# Mutational analysis of a nanobody against UPF0235 protein NCTC12000_02916

The target is UPF0235 protein NCTC12000_02916 from *Legionella*, and the binder is a nanobody. Residues of each chain are numbered sequentially from the first one shown.

Target sequence: MWFKIIHPHVEIAIYAKPNAKKTKLMAISDDRLHIALHAKPQEGEANNELLFFISQFFKIPKTQIELIKGKSSRHKLIRLPLSESVFCFLNNPKI

Starting nanobody sequence: QVQLVESGGGLVQTGDSLRLSCAASGRILSRSENGWFRQAPGKERELVAAISRSGRSTYYADFAKGRFTISRDNAKNMLYLRMSSLKPEDTAVYYCAAWRVSGSDSPNGIREYWGQGTQVTVSS

The predicted pose of the binder on its target:
Amino acid sequence: MWFKIIHPHVEIAIYAKPNAKKTKLMAISDDRLHIALHAKPQEGEANNELLFFISQFFKIPKTQIELIKGKSSRHKLIRLPLSESVFCFLNNPKI
Amino acid sequence: QVQLVESGGGLVQTGDSLRLSCAASGRILSRSENGWFRQAPGKERELVAAISRSGRSTYYADFAKGRFTISRDNAKNMLYLRMSSLKPEDTAVYYCAAWRVSGSDSPNGIREYWGQGTQVTVSS
Repeated sequence: MWFKIIHPHVEIAIYAKPNAKKTKLMAISDDRLHIALHAKPQEGEANNELLFFISQFFKIPKTQIELIKGKSSRHKLIRLPLSESVFCFLNNPKI
Repeated sequence: QVQLVESGGGLVQTGDSLRLSCAASGRILSRSENGWFRQAPGKERELVAAISRSGRSTYYADFAKGRFTISRDNAKNMLYLRMSSLKPEDTAVYYCAAWRVSGSDSPNGIREYWGQGTQVTVSS
């Protein structure tokens, strides 16, 4: 399962693909969200682009989103509040 | 000062139905995410069901799907959990909770409110 609810947060597993032409949610698999990132593969740039994308996607302040694993890996784990937009996505995930 | 108070728990038989109620002081339920949690002896507290701030989206744990229904009455400031087809495995203390993303002053960015819990015991 690509998400785990650990109240009052949710943890989301991500496969990140840097060097994309456009940042977007590409696919949802059993174990990960696949996200293309319009950023260089350098750790700081890709991670910043990811957190910004998640912030806009779920309408949650970037400061409330934490990269808890995978700072230098394509396999990342983020933590964010279990809020309205997150509930909507968990209940009916669509690209 | 916000308080959440659960009621409606008790001792019931396998197969029975039961409705839990959660009364809130203030308007916290309509302005936050809400949920029911349970904790059985020796186990971690777990999410049973949740309802989004707008009320448009609900989430159910796998064990609750098809048997439990969360609902909210904003006018009465009440949250409910209707439980049907109860099993001994549903025996636990049930908690009402509300949470929302707070302003920048919160250390973790989320404000939480919890009730004290109501016991549900399902006998075979």

All structures described here are computed, and the effect of each mutation is likewise inferred from a structure prediction model's confidence in the interface, not measured at the bench.

## 1. I110→Q

The first variant replaces a CDR3 isoleucine with glutamine, I110→Q. It is predicted to strongly destabilize the complex. In the starting design, I110 lies against P8, H9 and P81 of the target, a largely nonpolar patch. Q110 is similar in length but carries a polar amide, and the model no longer places the binder with confidence, so no new contacts can be read. A plausible reason is that the amide gives up water without finding a partner among the prolines. The starting design remains the best design so far.

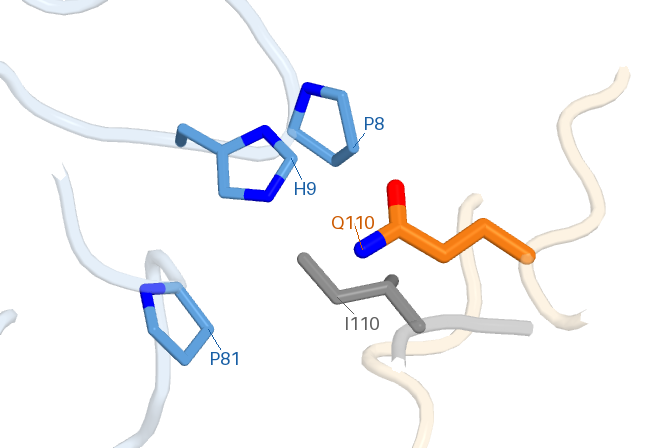
Close-up of I110→Q, with the old side chain in gray, the new one in orange and target residues P8, H9 and P81 in blue. Here and below, any dashes link polar atoms that lie close in one sampled model; some don't hold up in repeat predictions, and the text doesn't count them.

## 2. T58→A

This variant shortens a CDR2 side chain through the mutation T58→A. The predicted stability of the complex is essentially unchanged. T58 sits at the edge of the interface, only just within reach of the target's N91. In the variant, the backbone of A58 forms a hydrogen bond to N91. The threonine side chain makes little contact to begin with, which probably explains why its removal costs so little. The mutation is not carried forward.

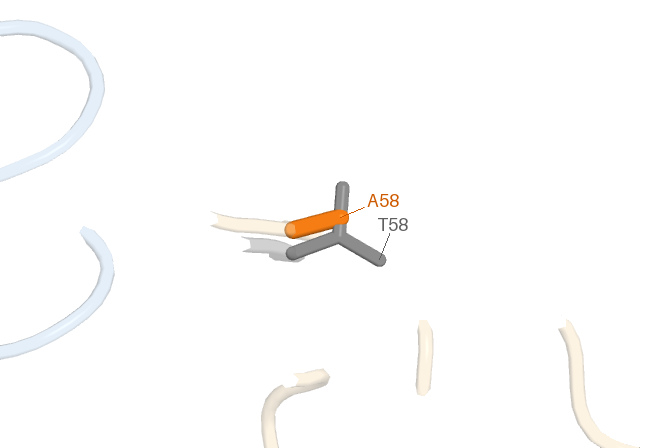
Close-up of T58→A, with no target residue close enough to be drawn.

## 3. S52→L

Here a small polar residue of CDR2 becomes a larger, nonpolar one: S52→L. The mutation is predicted to destabilize the complex. S52 hydrogen-bonds to E84 of the target and touches both E84 and F87. L52 still reaches these two residues, but its hydrocarbon side chain cannot hydrogen-bond to the acid. The neighboring binder residue E33 also loses its contacts with S83 and F87 and its hydrogen bond to the backbone of E84. New contacts appear elsewhere, including one between L47 and F87, yet they do not seem to compensate. The bulk of leucine may disturb this part of the interface. The starting design is retained.

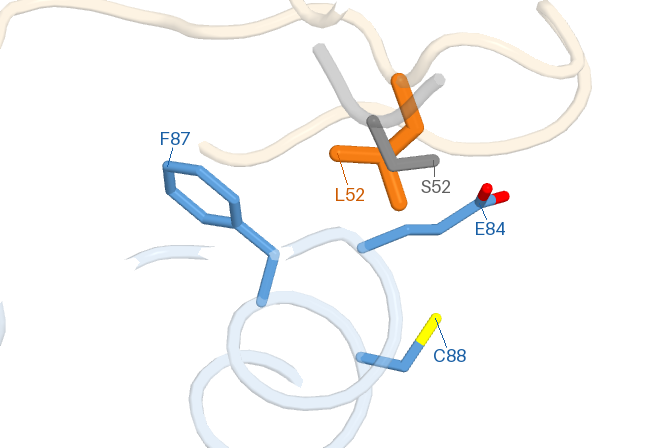
Close-up of S52→L beside target residues E84, F87 and C88.

## 4. E33→R with S52→N

Two mutations are combined in this variant, E33→R in CDR1 and S52→N in CDR2. Together they are predicted to destabilize the complex strongly. In the best design so far, E33 touches S83, E84 and F87 and hydrogen-bonds to the backbone of E84, although its own negative charge lies close to that of E84. S52 hydrogen-bonds to E84 as well. Arginine would replace the like charge with an opposite one, which looks favorable on paper, but the binding pose becomes uncertain and neither new residue has contacts that can be trusted. The contacts therefore do not explain the result, and the two mutations cannot be judged separately. The starting design stays in place.

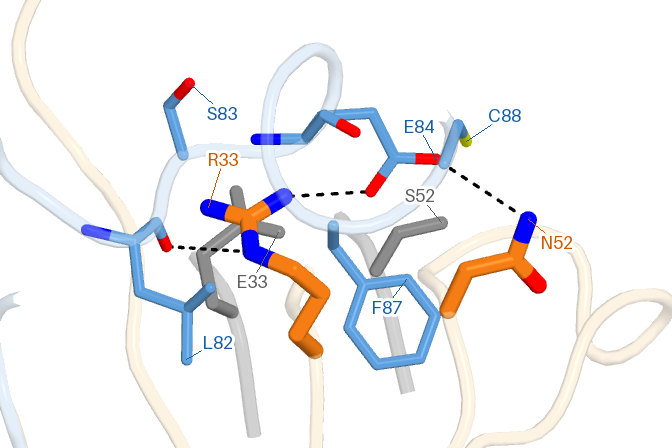
Close-up of E33→R and S52→N, with target residues L82, S83, E84, F87 and C88.

## 5. I110→P

Position 110 is mutated again, this time to another nonpolar residue, I110→P. This variant, too, is predicted to be strongly destabilized. The isoleucine contacts P8, H9 and P81 of the target, whereas P110 yields no reliable pose. Being nonpolar is evidently not enough at this position. Proline is smaller than isoleucine and restricts the backbone, so it may fill the patch less well or alter the shape of CDR3. The best design so far is still the starting one.

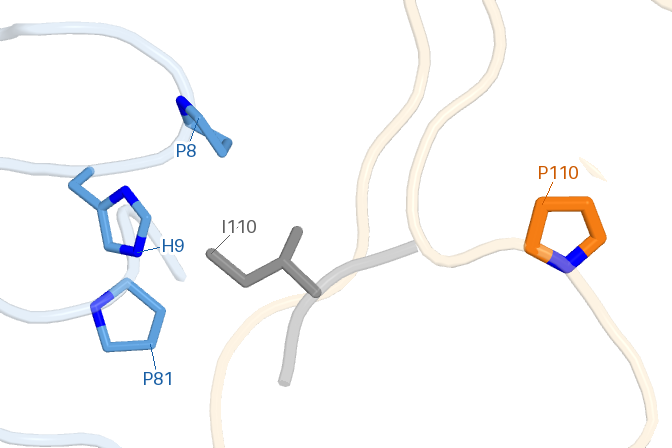
Close-up of I110→P laid onto the earlier design's pose, with target residues P8, H9 and P81.

## 6. E33→I with G109→D

This variant pairs E33→I in CDR1 with G109→D in CDR3. The pair is predicted to stabilize the complex, and the variant becomes the best design so far. I33 keeps its contacts with the target's S83 and E84 but gives up the one with F87 and the hydrogen bond to the backbone of E84. D109, like the glycine before it, comes only marginally near Q64. Around them, S52 loses its hydrogen bond to E84 and W99 its contact with F87, while V101 gains a contact with S83 and the backbone of D105 a hydrogen bond to T63.

Removing the negative charge of E33 from the vicinity of E84 may contribute. It cannot be the whole account, since E33→R also removed it, in a variant that failed alongside S52→N. The share of G109→D remains unknown.

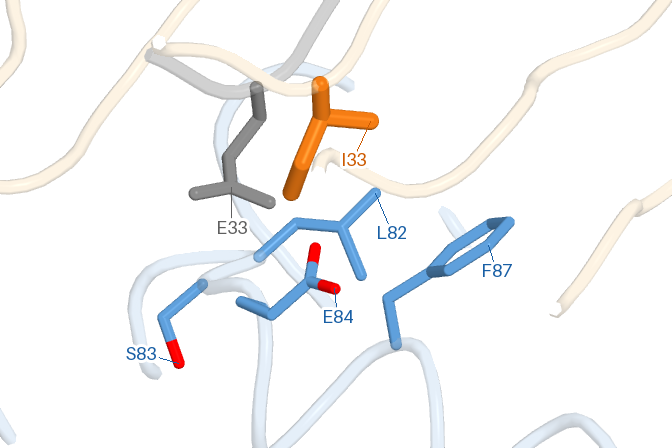
Close-up of E33→I, with target residues L82, S83, E84 and F87.

## 7. W99→I

In this variant a large aromatic residue of CDR3 is exchanged for a smaller aliphatic one, W99→I. The complex is predicted to be strongly destabilized. W99 covers H7 and L82 of the target, and its side chain hydrogen-bonds to the backbone of L82. Isoleucine can offer neither the aromatic surface nor the hydrogen bond, and the model finds no dependable pose for it. The loss of both features together is the likely reason. The E33→I, G109→D design is kept.

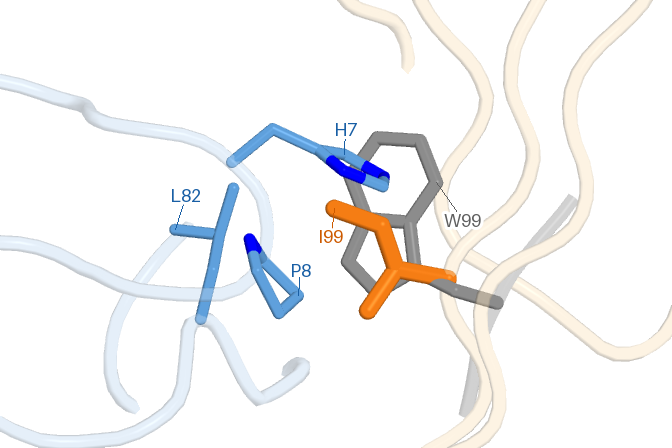
Close-up of W99→I, with target residues H7, P8 and L82.

## 8. V101→T with E112→Y

Two CDR3 residues change at once, V101→T and E112→Y. The double variant is predicted to be strongly destabilized. V101 lies against P81 and S83 of the target, while E112 hydrogen-bonds to H7 and touches P8. Threonine is close to valine in size but more polar, and tyrosine replaces a compact acid with a bulky, uncharged ring. Either change could weaken its own contacts, but the pose is lost and the variant does not reveal which one matters. The best design so far is unchanged.

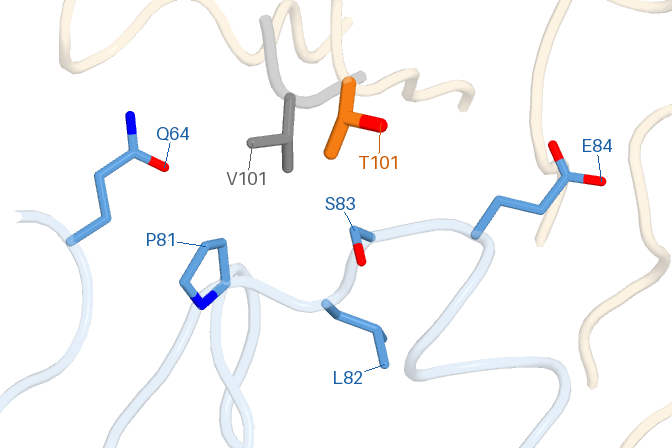
Close-up of V101→T, with target residues Q64, P81, L82, S83 and E84.

## 9. S52→G

S52 is now reduced to glycine, S52→G. This mutation leaves the predicted stability about where it was. In the current best design, S52 no longer hydrogen-bonds to E84 and only touches F87. G52 has marginal contact with E84 and F87, and the backbone of nearby S54 loses its hydrogen bond to E84. With so little resting on the serine side chain, its removal is probably easy to absorb. The mutation is not adopted.

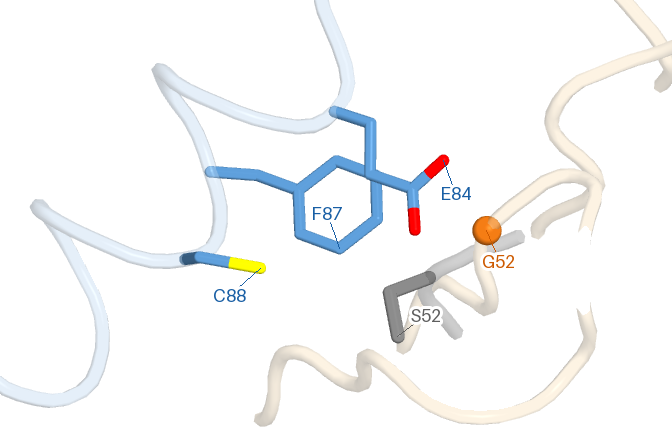
Close-up of S52→G, with target residues E84, F87 and C88.

## 10. A50→P

The next mutation, A50→P, lies at the start of CDR2. It is predicted to destabilize the complex strongly. A50 is a small residue resting against F87 on the target's helix. Proline is also nonpolar, but it is larger and constrains the backbone, and no trustworthy pose results. Either property may be at fault. The best design so far retains A50.

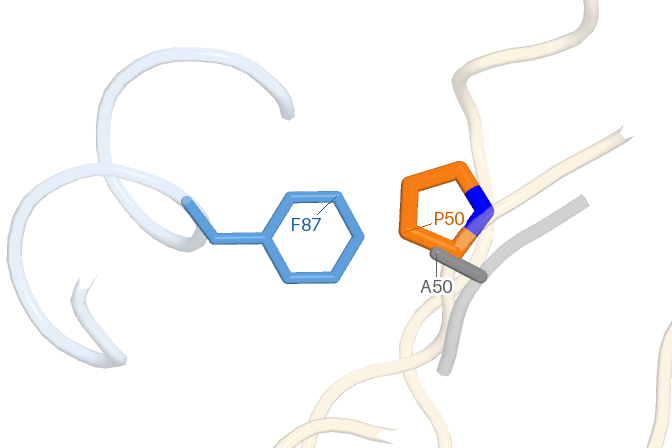
Close-up of A50→P, with target residue F87.

## 11. N108→F

In this variant a polar CDR3 residue is replaced with an aromatic one, N108→F. The mutation is predicted to stabilize the complex, and it is carried forward in the new best design. N108 has no lasting contact with the target. F108, by contrast, reaches P61, Q64 and P81. Two backbone hydrogen bonds disappear, from D105 to T63 and from S106 to Q64, but the new contacts appear to outweigh them. The likely benefit is nonpolar surface buried against the two prolines.

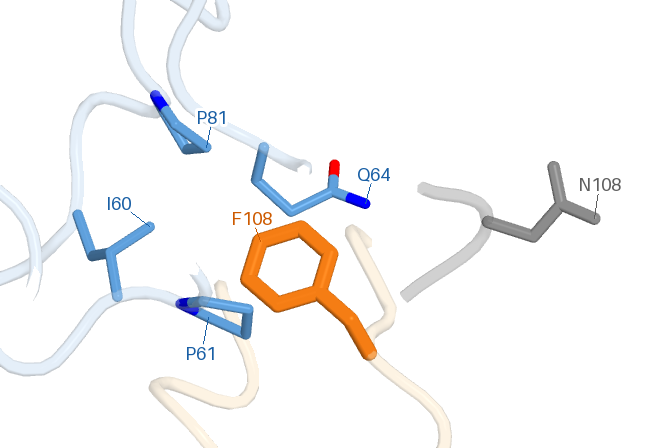
Close-up of N108→F, with the old binder laid onto the new pose and target residues I60, P61, Q64 and P81.

## 12. R53→Y with F108→E

This variant combines R53→Y in CDR2 with F108→E in CDR3. It is predicted to be strongly destabilized. R53 touches E84 and hydrogen-bonds to it through its backbone; Y53 keeps only a marginal contact, and the backbone hydrogen bond from S54 to E84 is lost too. E108 abandons P61, Q64 and P81 altogether. Losing the aromatic contacts probably contributes, but N108 lacked them as well, so this alone may not account for so large an effect. The two mutations are not separated, and the design with R53 and F108 is kept.

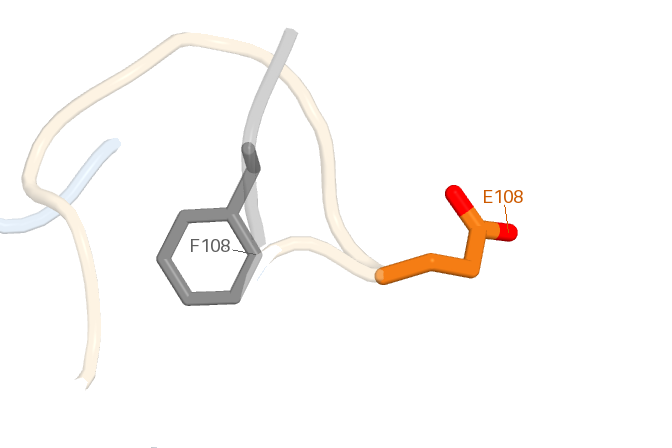
Close-up of F108→E, with the old binder laid onto the new pose and no target residue close enough to be drawn.

## 13. P107→S

The mutation P107→S falls next to F108 in CDR3. It is predicted to stabilize the complex and is carried forward, giving a new best design. Neither P107 nor S107 makes a lasting contact with the target, and no contact changes elsewhere. The contacts thus offer no explanation. Serine constrains the backbone less than proline, so an effect on the loop itself is possible.

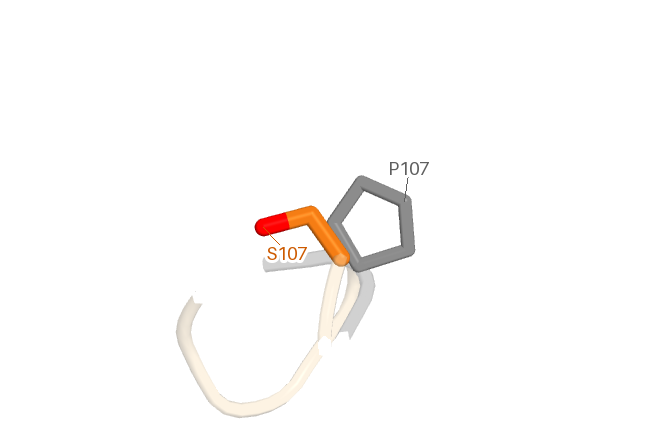
Close-up of P107→S, with no target residue close enough to be drawn.

## 14. D105→S

Another CDR3 residue loses its charge in the variant D105→S. Predicted stability hardly differs from that of the best design so far. D105 is at the fringe of the interface, just grazing P61, and S105 does the same. Neither the charge nor the size of the aspartate appears to matter much here. The design with D105 is retained.

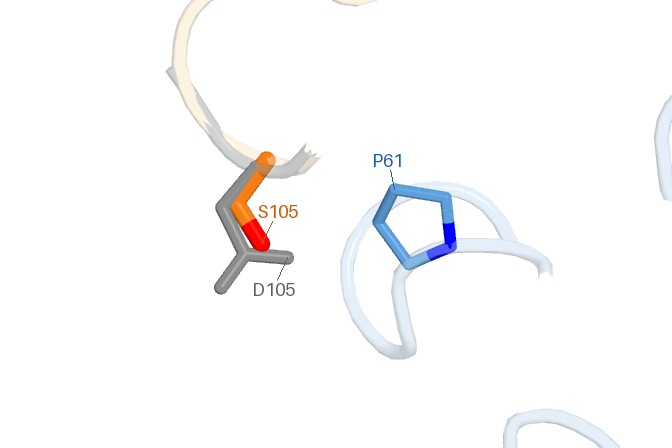
Close-up of D105→S, with target residue P61.

## 15. R53→D with Y59→L

Two CDR2 residues are mutated together, R53→D and Y59→L. The variant is predicted to be destabilized. D53 preserves the contact with E84 and the backbone hydrogen bond to it, but places a second negative charge beside that acid. Y59 spans F3, I5 and F87 of the target, whereas L59 shifts to F87, L90 and N91, leaving the two strand residues uncovered. S54 also loses both of its hydrogen bonds to E84. Charge repulsion and the smaller side chain are both credible causes, and the variant cannot apportion them. The best design so far stands.

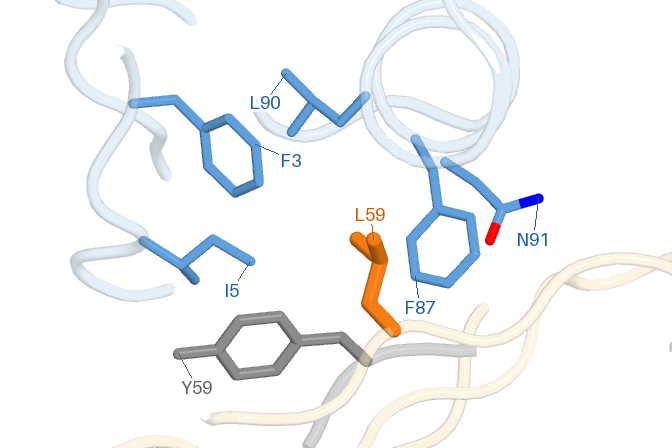
Close-up of Y59→L, with target residues F3, I5, F87, L90 and N91.

## 16. S52→G in the current background

S52→G is tested again, now alongside F108 and S107. Once more, predicted stability is essentially unchanged. S52 touches F87, while G52 has only slight contact with E84 and F87. This time S54 loses both its backbone and its side-chain hydrogen bond to E84, apparently at little cost. These bonds may therefore contribute less than their number suggests. The mutation is not adopted.

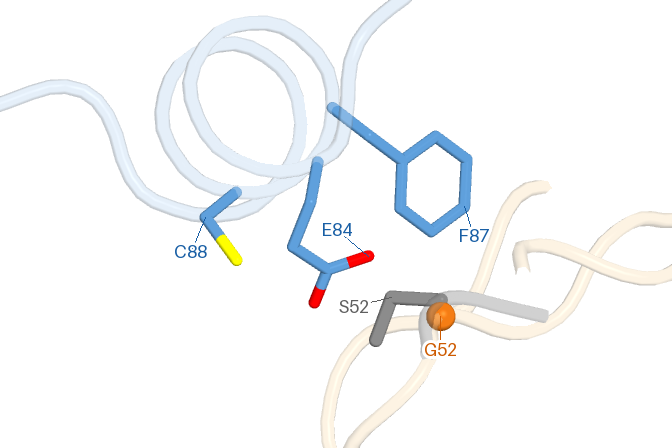
Close-up of S52→G in the later design, with target residues E84, F87 and C88.

## Final design and what the target favors

The overall best design is the one reached with P107→S. It combines E33→I, P107→S, N108→F and G109→D, and is predicted to be far more stable in complex with the target than the starting nanobody.

Final nanobody sequence: QVQLVESGGGLVQTGDSLRLSCAASGRILSRSINGWFRQAPGKERELVAAISRSGRSTYYADFAKGRFTISRDNAKNMLYLRMSSLKPEDTAVYYCAAWRVSGSDSSFDIREYWGQGTQVTVSS

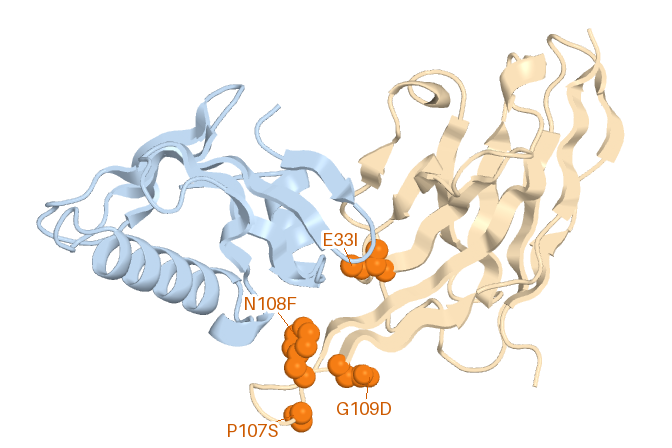
The whole final complex, with the target in pale blue, the binder in pale orange and the side chains that differ from the start as orange spheres.

The predictions favor a binder that covers the target's nonpolar surface with well-fitted side chains. In CDR3, position 110 calls for isoleucine against P8 and P81; both glutamine and proline fail there. Position 99 favors tryptophan, which combines aromatic surface over H7 and L82 with a hydrogen bond to the backbone of L82. An aromatic residue at 108 is favored against P61 and P81. V101 and E112 are best kept, the latter for its hydrogen bond to H7, although they were only mutated together.

Around F87, a small residue at 50 is favored and proline should be avoided. Position 52 tolerates glycine but not leucine, the latter tested only while E33 was present. Y59 covers F3, I5 and F87 and is worth keeping, though its replacement was tested only together with R53→D.

Near E84, the predictions give reason to avoid additional negative charge, as at positions 33 and 53, but this rests on paired mutations. Nor is a positive charge a proven remedy, given the failure of the variant containing E33→R. Finally, the gain from P107→S is a reminder that a residue without target contacts can still influence the predicted complex.